The surface we're looking at belongs to a HEPN domain-containing protein from Spirochaetia. It is mostly helical, with hydrophobic patches set among charged side chains, and a 74-residue minibinder lies across it.

Here is the target: MGEEQAKIHALNKIVSIIDEKASIYKNERKSMPNARAIAEKKLILDLIDDGMKLAKTILPKPVDLIKDLETLNKQFMNL

And here is the starting binder: NHPYFHGASRRLRRLVEIFAGGSPAEREEPPAPVPPEDEMEPEAKLYLEVLRRAIREGISSREAWAIFRAIKAA

In silico complex, binder last:
């Protein structure tokens, strides 16, 4: 149970970071220097990937959360 | 919906909807994909490492960019 609580906490934190950075990226991307924009987008994609991998190890499996992460991953790849 | 992820689920659904919008911008030239990390420009690659450290320290993206700029100026 302690391991699952740690995973739950970590995943909630990862999602919170994704939300914060994706929102900033959407609002400020056009004004970002190219190097900043590229690095921010890469980081967001890595965080989404980390979140998907972590979520798949949680029991009971958070199927809806995983689906949303996968959708966002595809959306961000095309931005 | 999973009881421990109610807030996280809401946040992700909102993001999915924000980025799913059928805007006229999607008819324009699509932005270039992010290159593999080993092909990134040196400045972007270095800043990415700064961002990774910033997450561990709880530093915002704007603060991380300011720190990176200060280091480059030194």
């Amino acid at each position: 149970m302690g391991e699952e609580q740690a995973k739950i906490h970590a995943l909630n934190k990862i999602v919170s970071i994704i939300d914060e950075k994706a929102s900033i990226y959407k609002n400020e991307r056009k004004s970002m220097p190219n190097a900043r924009a590229i690095a921010e987008k890469k980081l967001i994609l890595d965080l989404i990937d980390d979140g998907m991998k972590l979520a798949k190890t949680i029991l009971p499996k958070p199927v809806d959360l995983i689906k949303d992460l996968e959708t966002l991953n595809k959306q961000f790849m095309n931005l | 919906n999973h009881p421990y992820f109610h807030g996280a689920s809401r946040r992700l659904r909102r993001l999915v909807e924000i980025f799913a919008g059928g805007s006229p911008a999607e008819r324009e030239e699509p932005p270039a994909p992010v290159p593999p990390e080993d092909e990134m420009e040196p400045e972007a690659k270095l800043y990415l490492e700064v961002l990774r450290r910033a997450i561990r320290e709880g530093i915002s993206s704007r603060e991380a960019w300011a720190i990176f700029r200060a280091i480059k100026a030194a």

Every structure and binding effect here is computed, and none is measured. In each round we compare a variant with the baseline, the best design so far. Replacements are always in the binder, and the residues they touch are always the target's.

## Round 1: A20M

We begin in a loop, where binder Ala20 only grazes target Gln75. If we apply A20M, binding is predicted to stay flat. Methionine rests against Gln75, but binder Val16 loses its backbone hydrogen bond to that residue, so the changes may cancel. We keep alanine.

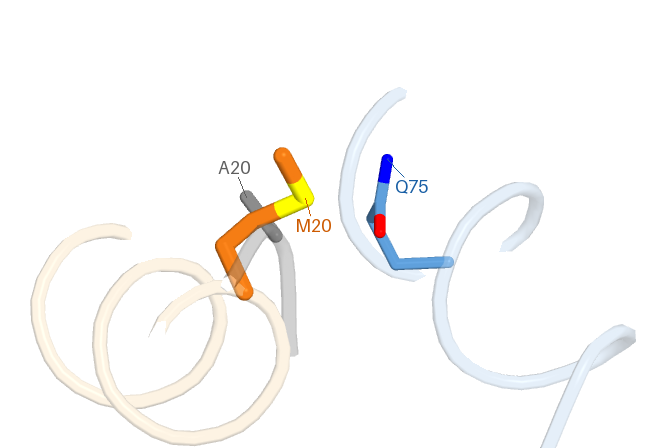
A20M beside target Gln75, with the old side chain in gray, the new one in orange and the target in blue. In every panel, a dashed line is a polar contact in that particular model; only those that persist from model to model count as bonds in the text.

## Round 2: E43L

Glu43, on the binder's third helix, sits against target Ala35. Applied to this binder, E43L is predicted to be highly detrimental. The variant has no reliable modelled placement on the target, so contacts can't tell us why. Glutamate stays.

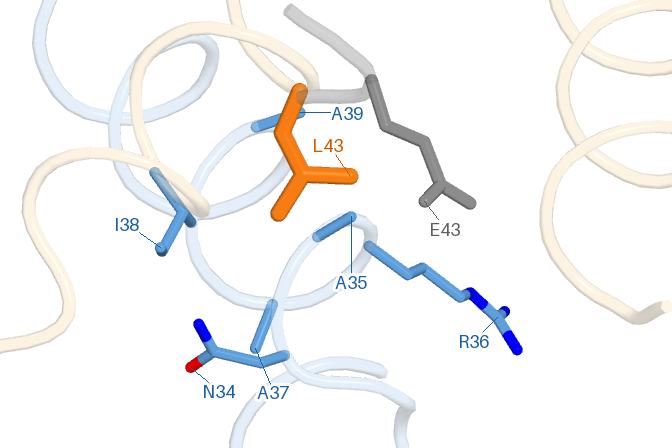
E43L laid onto the earlier design's pose, beside target Asn34 through Ala39.

## Round 3: L48F

Along the same helix, Leu48 touches target Lys42 and Leu43. For the L48F variant, the predicted verdict is an impaired binder. Phenylalanine keeps both partners, while small contacts slip on the binder's first helix. Perhaps the bulkier ring disturbs the overall fit. We keep leucine.

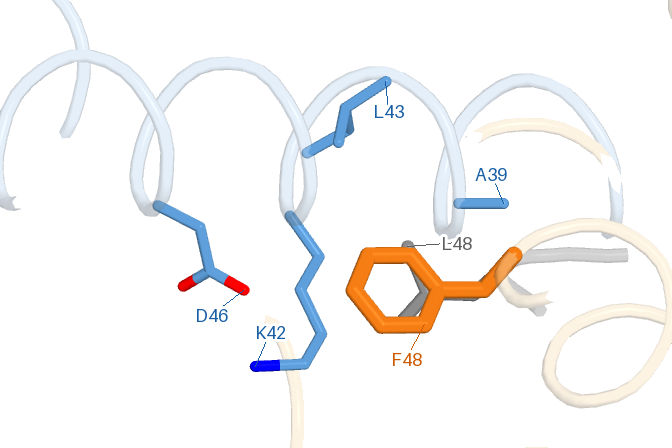
L48F with target Ala39, Lys42, Leu43 and Asp46.

## Round 4: S9D

On the binder's first helix, Ser9 brushes target Leu65 and Asp68. If we make S9D, we can expect binding to hold level. Aspartate settles against Leu65, but gains and losses elsewhere seem to balance, and the baseline stands.

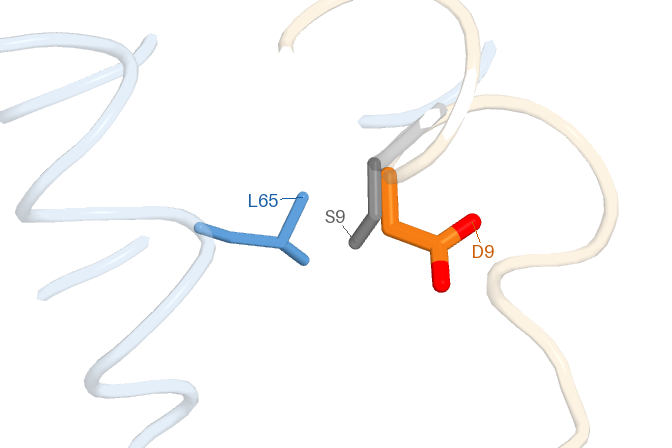
S9D beside target Leu65.

## Round 5: Y47D

Binder Tyr47 lies against target Arg36, Ala39 and Glu40, and hydrogen-bonds to that glutamate. Y47D is predicted to be very damaging to binding. No trustworthy bound arrangement emerges, but removing the ring and putting a negative charge near Glu40 is a plausible cause. Tyrosine stays.

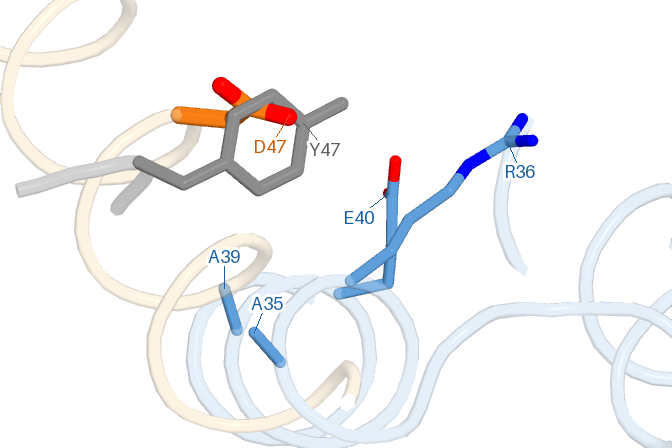
Y47D laid onto the earlier design's pose, with target Ala35, Arg36, Ala39 and Glu40.

## Round 6: R11Q, V34W and P35Y

Binder Arg11 touches target Val15, hydrogen-bonds to Ser16 and forms a salt bridge with Asp19. In the binder's long loop, Val34 meets Lys41 and Lys42, and Pro35 skims Ile38. The computed verdict on replacing all three is an equivalent binder.

Gln11 hydrogen-bonds to Asp19, Trp34 shifts to Leu45, and Tyr35 leans on Ile38. It looks like an even trade, and we carry none forward.

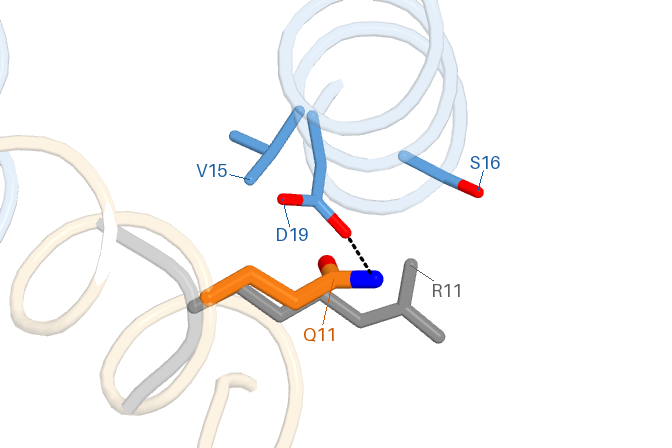
R11Q with target Val15, Ser16 and Asp19.

## Round 7: F5L, L12Y and L51F

Binder Phe5 nestles among target Ile8, Leu11, Asn12, Ile58, Pro62 and Leu65. Binder Leu12 touches Val15, Leu65, Asp68 and Leu69, while binder Leu51 meets Ala39, Glu40 and Leu43. If we apply these replacements together, predicted binding goes down.

Leu5 reaches less of its patch, Tyr12 trades hydrophobic partners for a hydrogen bond to Asp68, and Phe51 hardly meets the target. Lost packing probably matters, though we can't single out a culprit. The baseline stands.

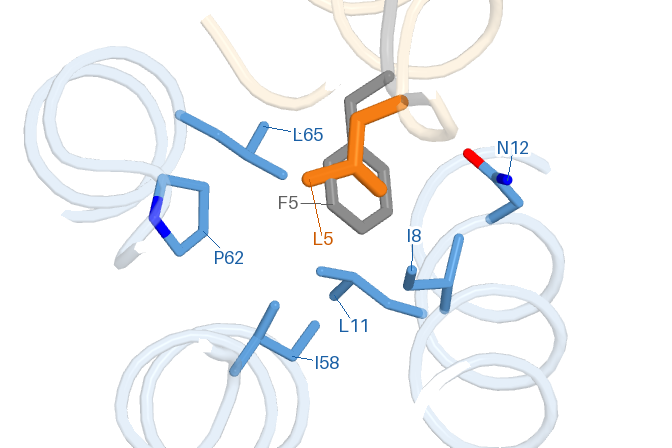
F5L among target Ile8, Leu11, Asn12, Ile58, Pro62 and Leu65.

## Round 8: R11S, V16Q and F19S

We return to binder Arg11 and its salt bridge with Asp19. Binder Val16 touches Thr71 and has a backbone hydrogen bond to Gln75, while binder Phe19 spans Ala22, Lys26, Gln75, Phe76 and Leu79. Together, the replacements are predicted to be neutral.

Ser11 keeps contact only with Asp19, and Ser19 only with Gln75. Gln16 may compensate, reaching Thr71, Leu72 and Gln75 and hydrogen-bonding to the backbone of Asp68. We keep the baseline.

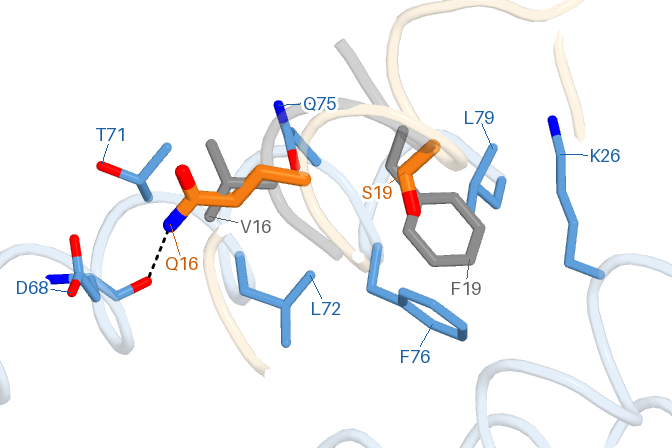
F19S and V16Q with target Lys26, Asp68, Thr71, Leu72, Gln75, Phe76 and Leu79.

## Round 9: A32V

Back in the long loop, binder Ala32 makes only glancing contact with target Lys41 and Leu79. For A32V, the predicted verdict is an improved binder.

Valine fits against Arg29, Ala37, Ile38 and Lys41, and its backbone hydrogen-bonds to Lys41 and to the backbone of Leu79. The branched side chain probably fills space that alanine leaves open, anchoring the loop. This becomes our baseline.

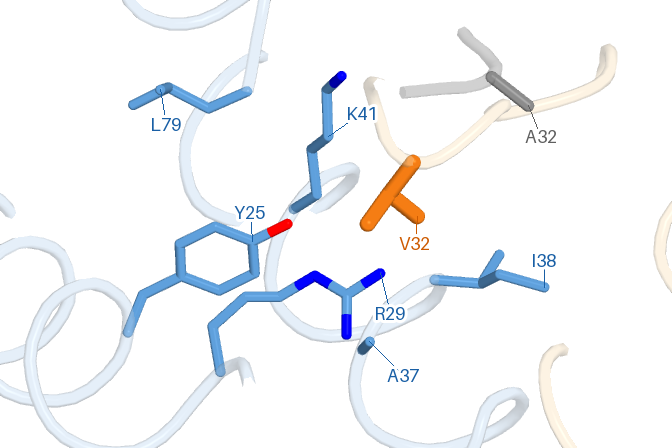
A32V with target Tyr25, Arg29, Ala37, Ile38, Lys41 and Leu79, the old binder laid onto the new pose.

## Round 10: I55T

Ile55, on the binder's third helix, contacts target Ile17, Lys21, Leu43 and Leu47. If we apply I55T, binding is predicted to go up.

Threonine gives up Leu47, keeps the others and adds a hydrogen bond to Lys21. It seems to suit this mixed patch, offering a methyl group to the hydrophobic side and a hydroxyl to the lysine. We carry it forward with A32V.

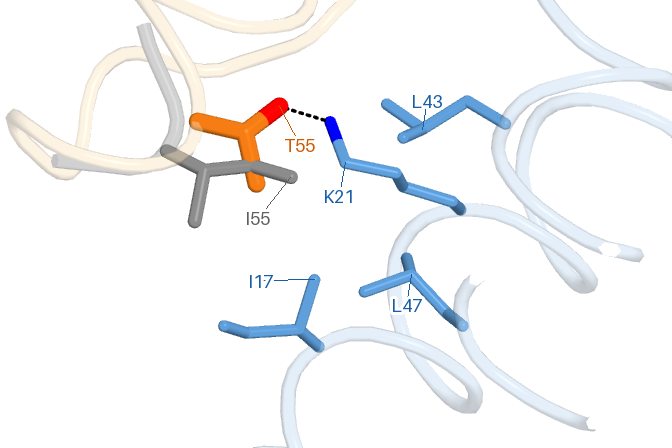
I55T with target Ile17, Lys21, Leu43 and Leu47.

## Round 11: P33W

Binder Pro33 just brushes target Ile38. Applied to this baseline, P33W is predicted to be neutral for binding. Tryptophan makes the same faint contact, so its extra surface apparently goes unused. Proline stays.

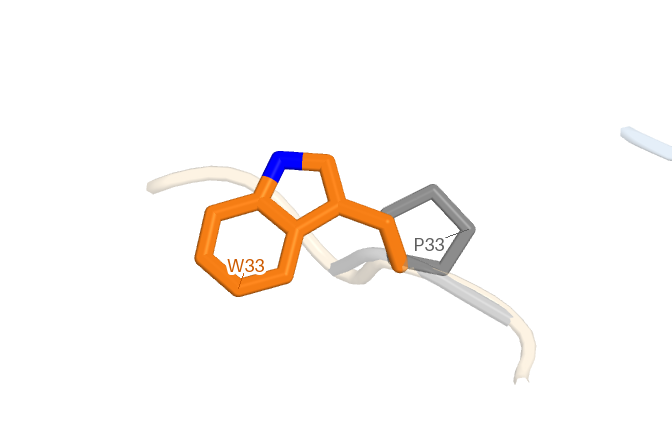
P33W, with no target residue close enough to draw.

## Round 12: G21P, E29M and I59L

These are all loop positions. Binder Gly21 and Ile59 have no lasting target contact, while Glu29 lies against target Arg29 and Lys30. The computed verdict on the trio is a greatly improved binder.

Met29 meets Tyr25, Arg29 and Leu79, Pro21 grazes Gln75, and Leu59 grazes Lys21. Methionine may supply useful hydrophobic packing, and proline may stiffen its loop, but we can't divide the credit. All three join the baseline.

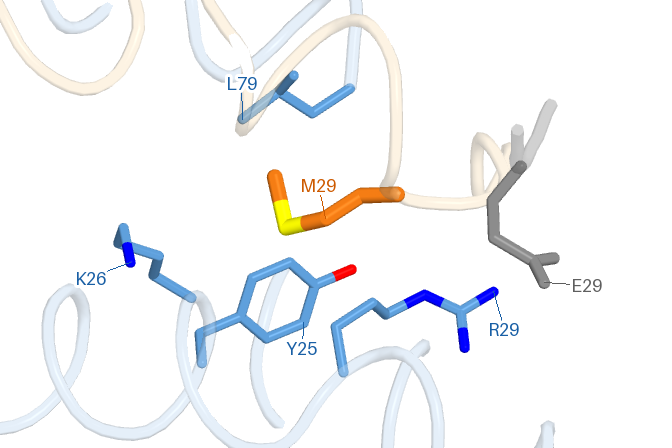
E29M with target Tyr25, Lys26, Arg29 and Leu79, the old binder laid onto the new pose.

## Round 13: L51R

Now we change binder Leu51 alone, where it rests on target Ala39, Glu40 and Leu43. If we apply L51R, predicted binding falls sharply.

Arginine forms a salt bridge with Glu40, but leaves Ala39 and Leu43 and brings its positive charge close to Lys21. Lost packing and repulsion probably outweigh the new pairing. We keep leucine.

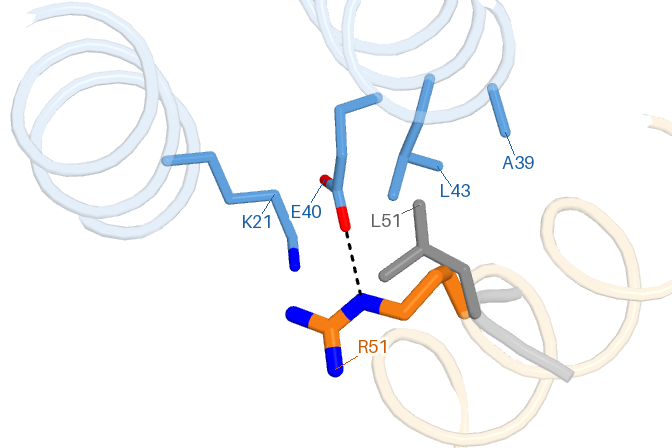
L51R with target Lys21, Ala39, Glu40 and Leu43.

## Round 14: L15F

Leu15, on the binder's first helix, sits among target Ile18, Asp19, Ala22 and Leu72. L15F is predicted to be strongly detrimental. The ring touches Asp19, Ala22 and Ser23 but loses Ile18 and Leu72, suggesting that it can't fit where leucine reaches between the target's helices. Leucine stays.

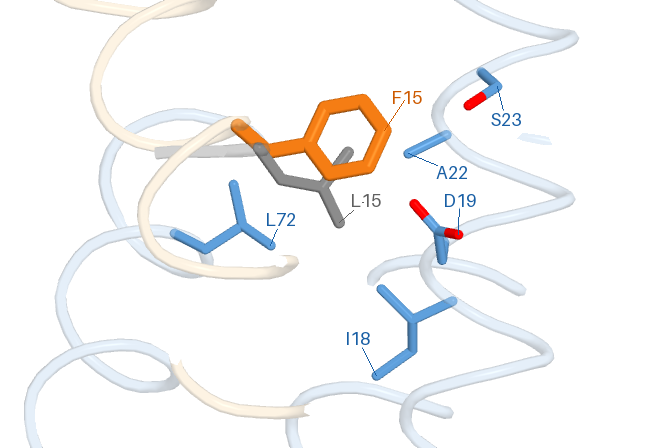
L15F with target Ile18, Asp19, Ala22, Ser23 and Leu72.

## Round 15: M40K

Binder Met40 reaches from a loop to target Ile38 and Lys42. For M40K, the predicted verdict is a severely impaired binder. Lysine finds no stable partner, and binder Val34 also loses target Lys41 and Lys42. Those positive charges may repel the new one, loosening the loop. We keep methionine.

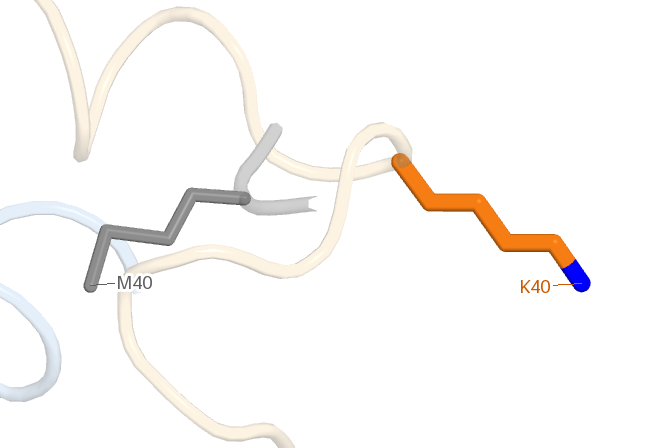
M40K, with the old binder laid onto the new pose and no target residue close enough to draw.

## Round 16: N1L

At the binder's amino terminus, Asn1 scarcely meets target Asp64. If we make N1L, binding is expected to stay flat. Leucine's contact is just as slight, probably because this position is peripheral. The baseline stands.

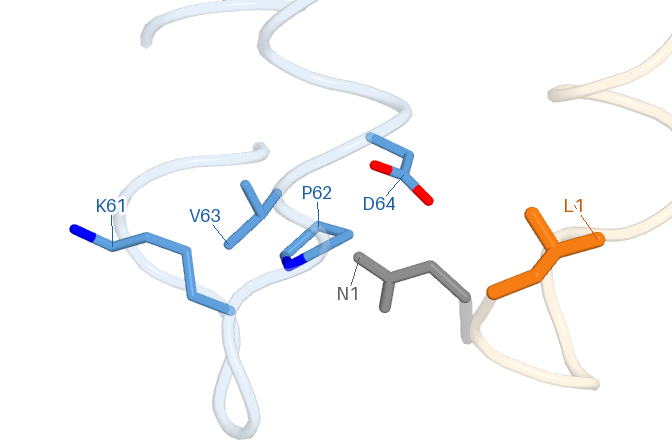
N1L with target Lys61, Pro62, Val63 and Asp64.

## Round 17: H2Y, R14K and L51Y

Binder His2 touches target Pro60 and Pro62, Arg14 forms a salt bridge with target Asp19, and Leu51 covers target Ala39, Glu40 and Leu43. Applied together, these replacements are predicted to be very harmful to binding.

Tyr2 loses its hold on the target, while Lys14 keeps the salt bridge. Tyr51 hydrogen-bonds to Lys21 and Glu40 but leaves Ala39. A poor fit for larger residues at position 51 would match our earlier rounds, though the other replacements may contribute. We adopt none.

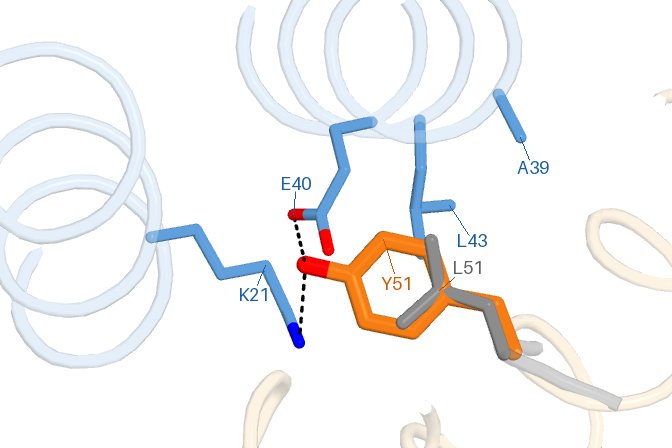
L51Y with target Lys21, Ala39, Glu40 and Leu43.

## What this target wants

Our best design carries G21P, E29M, A32V, I55T and I59L, and is predicted to bind far better than the start.

Here is its sequence: NHPYFHGASRRLRRLVEIFAPGSPAEREMPPVPVPPEDEMEPEAKLYLEVLRRATREGLSSREAWAIFRAIKAA

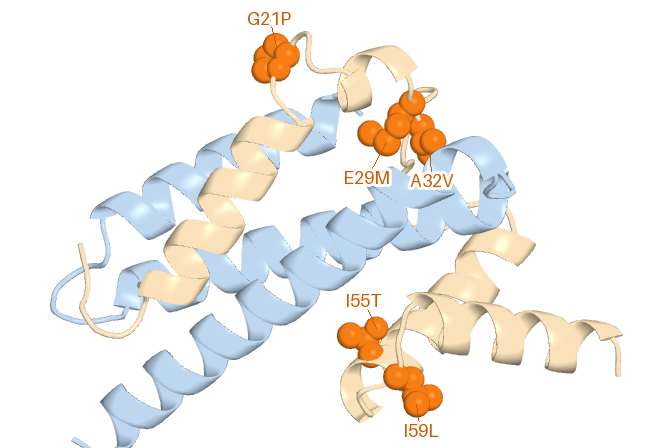
The whole final complex, with the target in pale blue, the binder in pale orange and side chains that differ from the start as orange spheres.

So what do the predictions favor? On the binder's helices, they favor leucine at 15, 48 and 51, tyrosine at 47, glutamate at 43, and a threonine at 55 that can hydrogen-bond to target Lys21. In the long loop, they favor valine at 32 and methionine at 40, both against target Ile38. Binder Met29 is supported only together with Pro21 and Leu59. Binder Phe5 and Leu12 look worth keeping, while Arg11 and Phe19 seem more negotiable, though that evidence also comes from combined replacements.

The predictions discourage aromatic rings in place of those three leucines, a negative charge at binder position 47, and positive charges at binder positions 40 and 51, near the target's lysines. Above all, they favor side chains that fit the available space, since a new salt bridge or hydrogen bond may not repay the packing it displaces.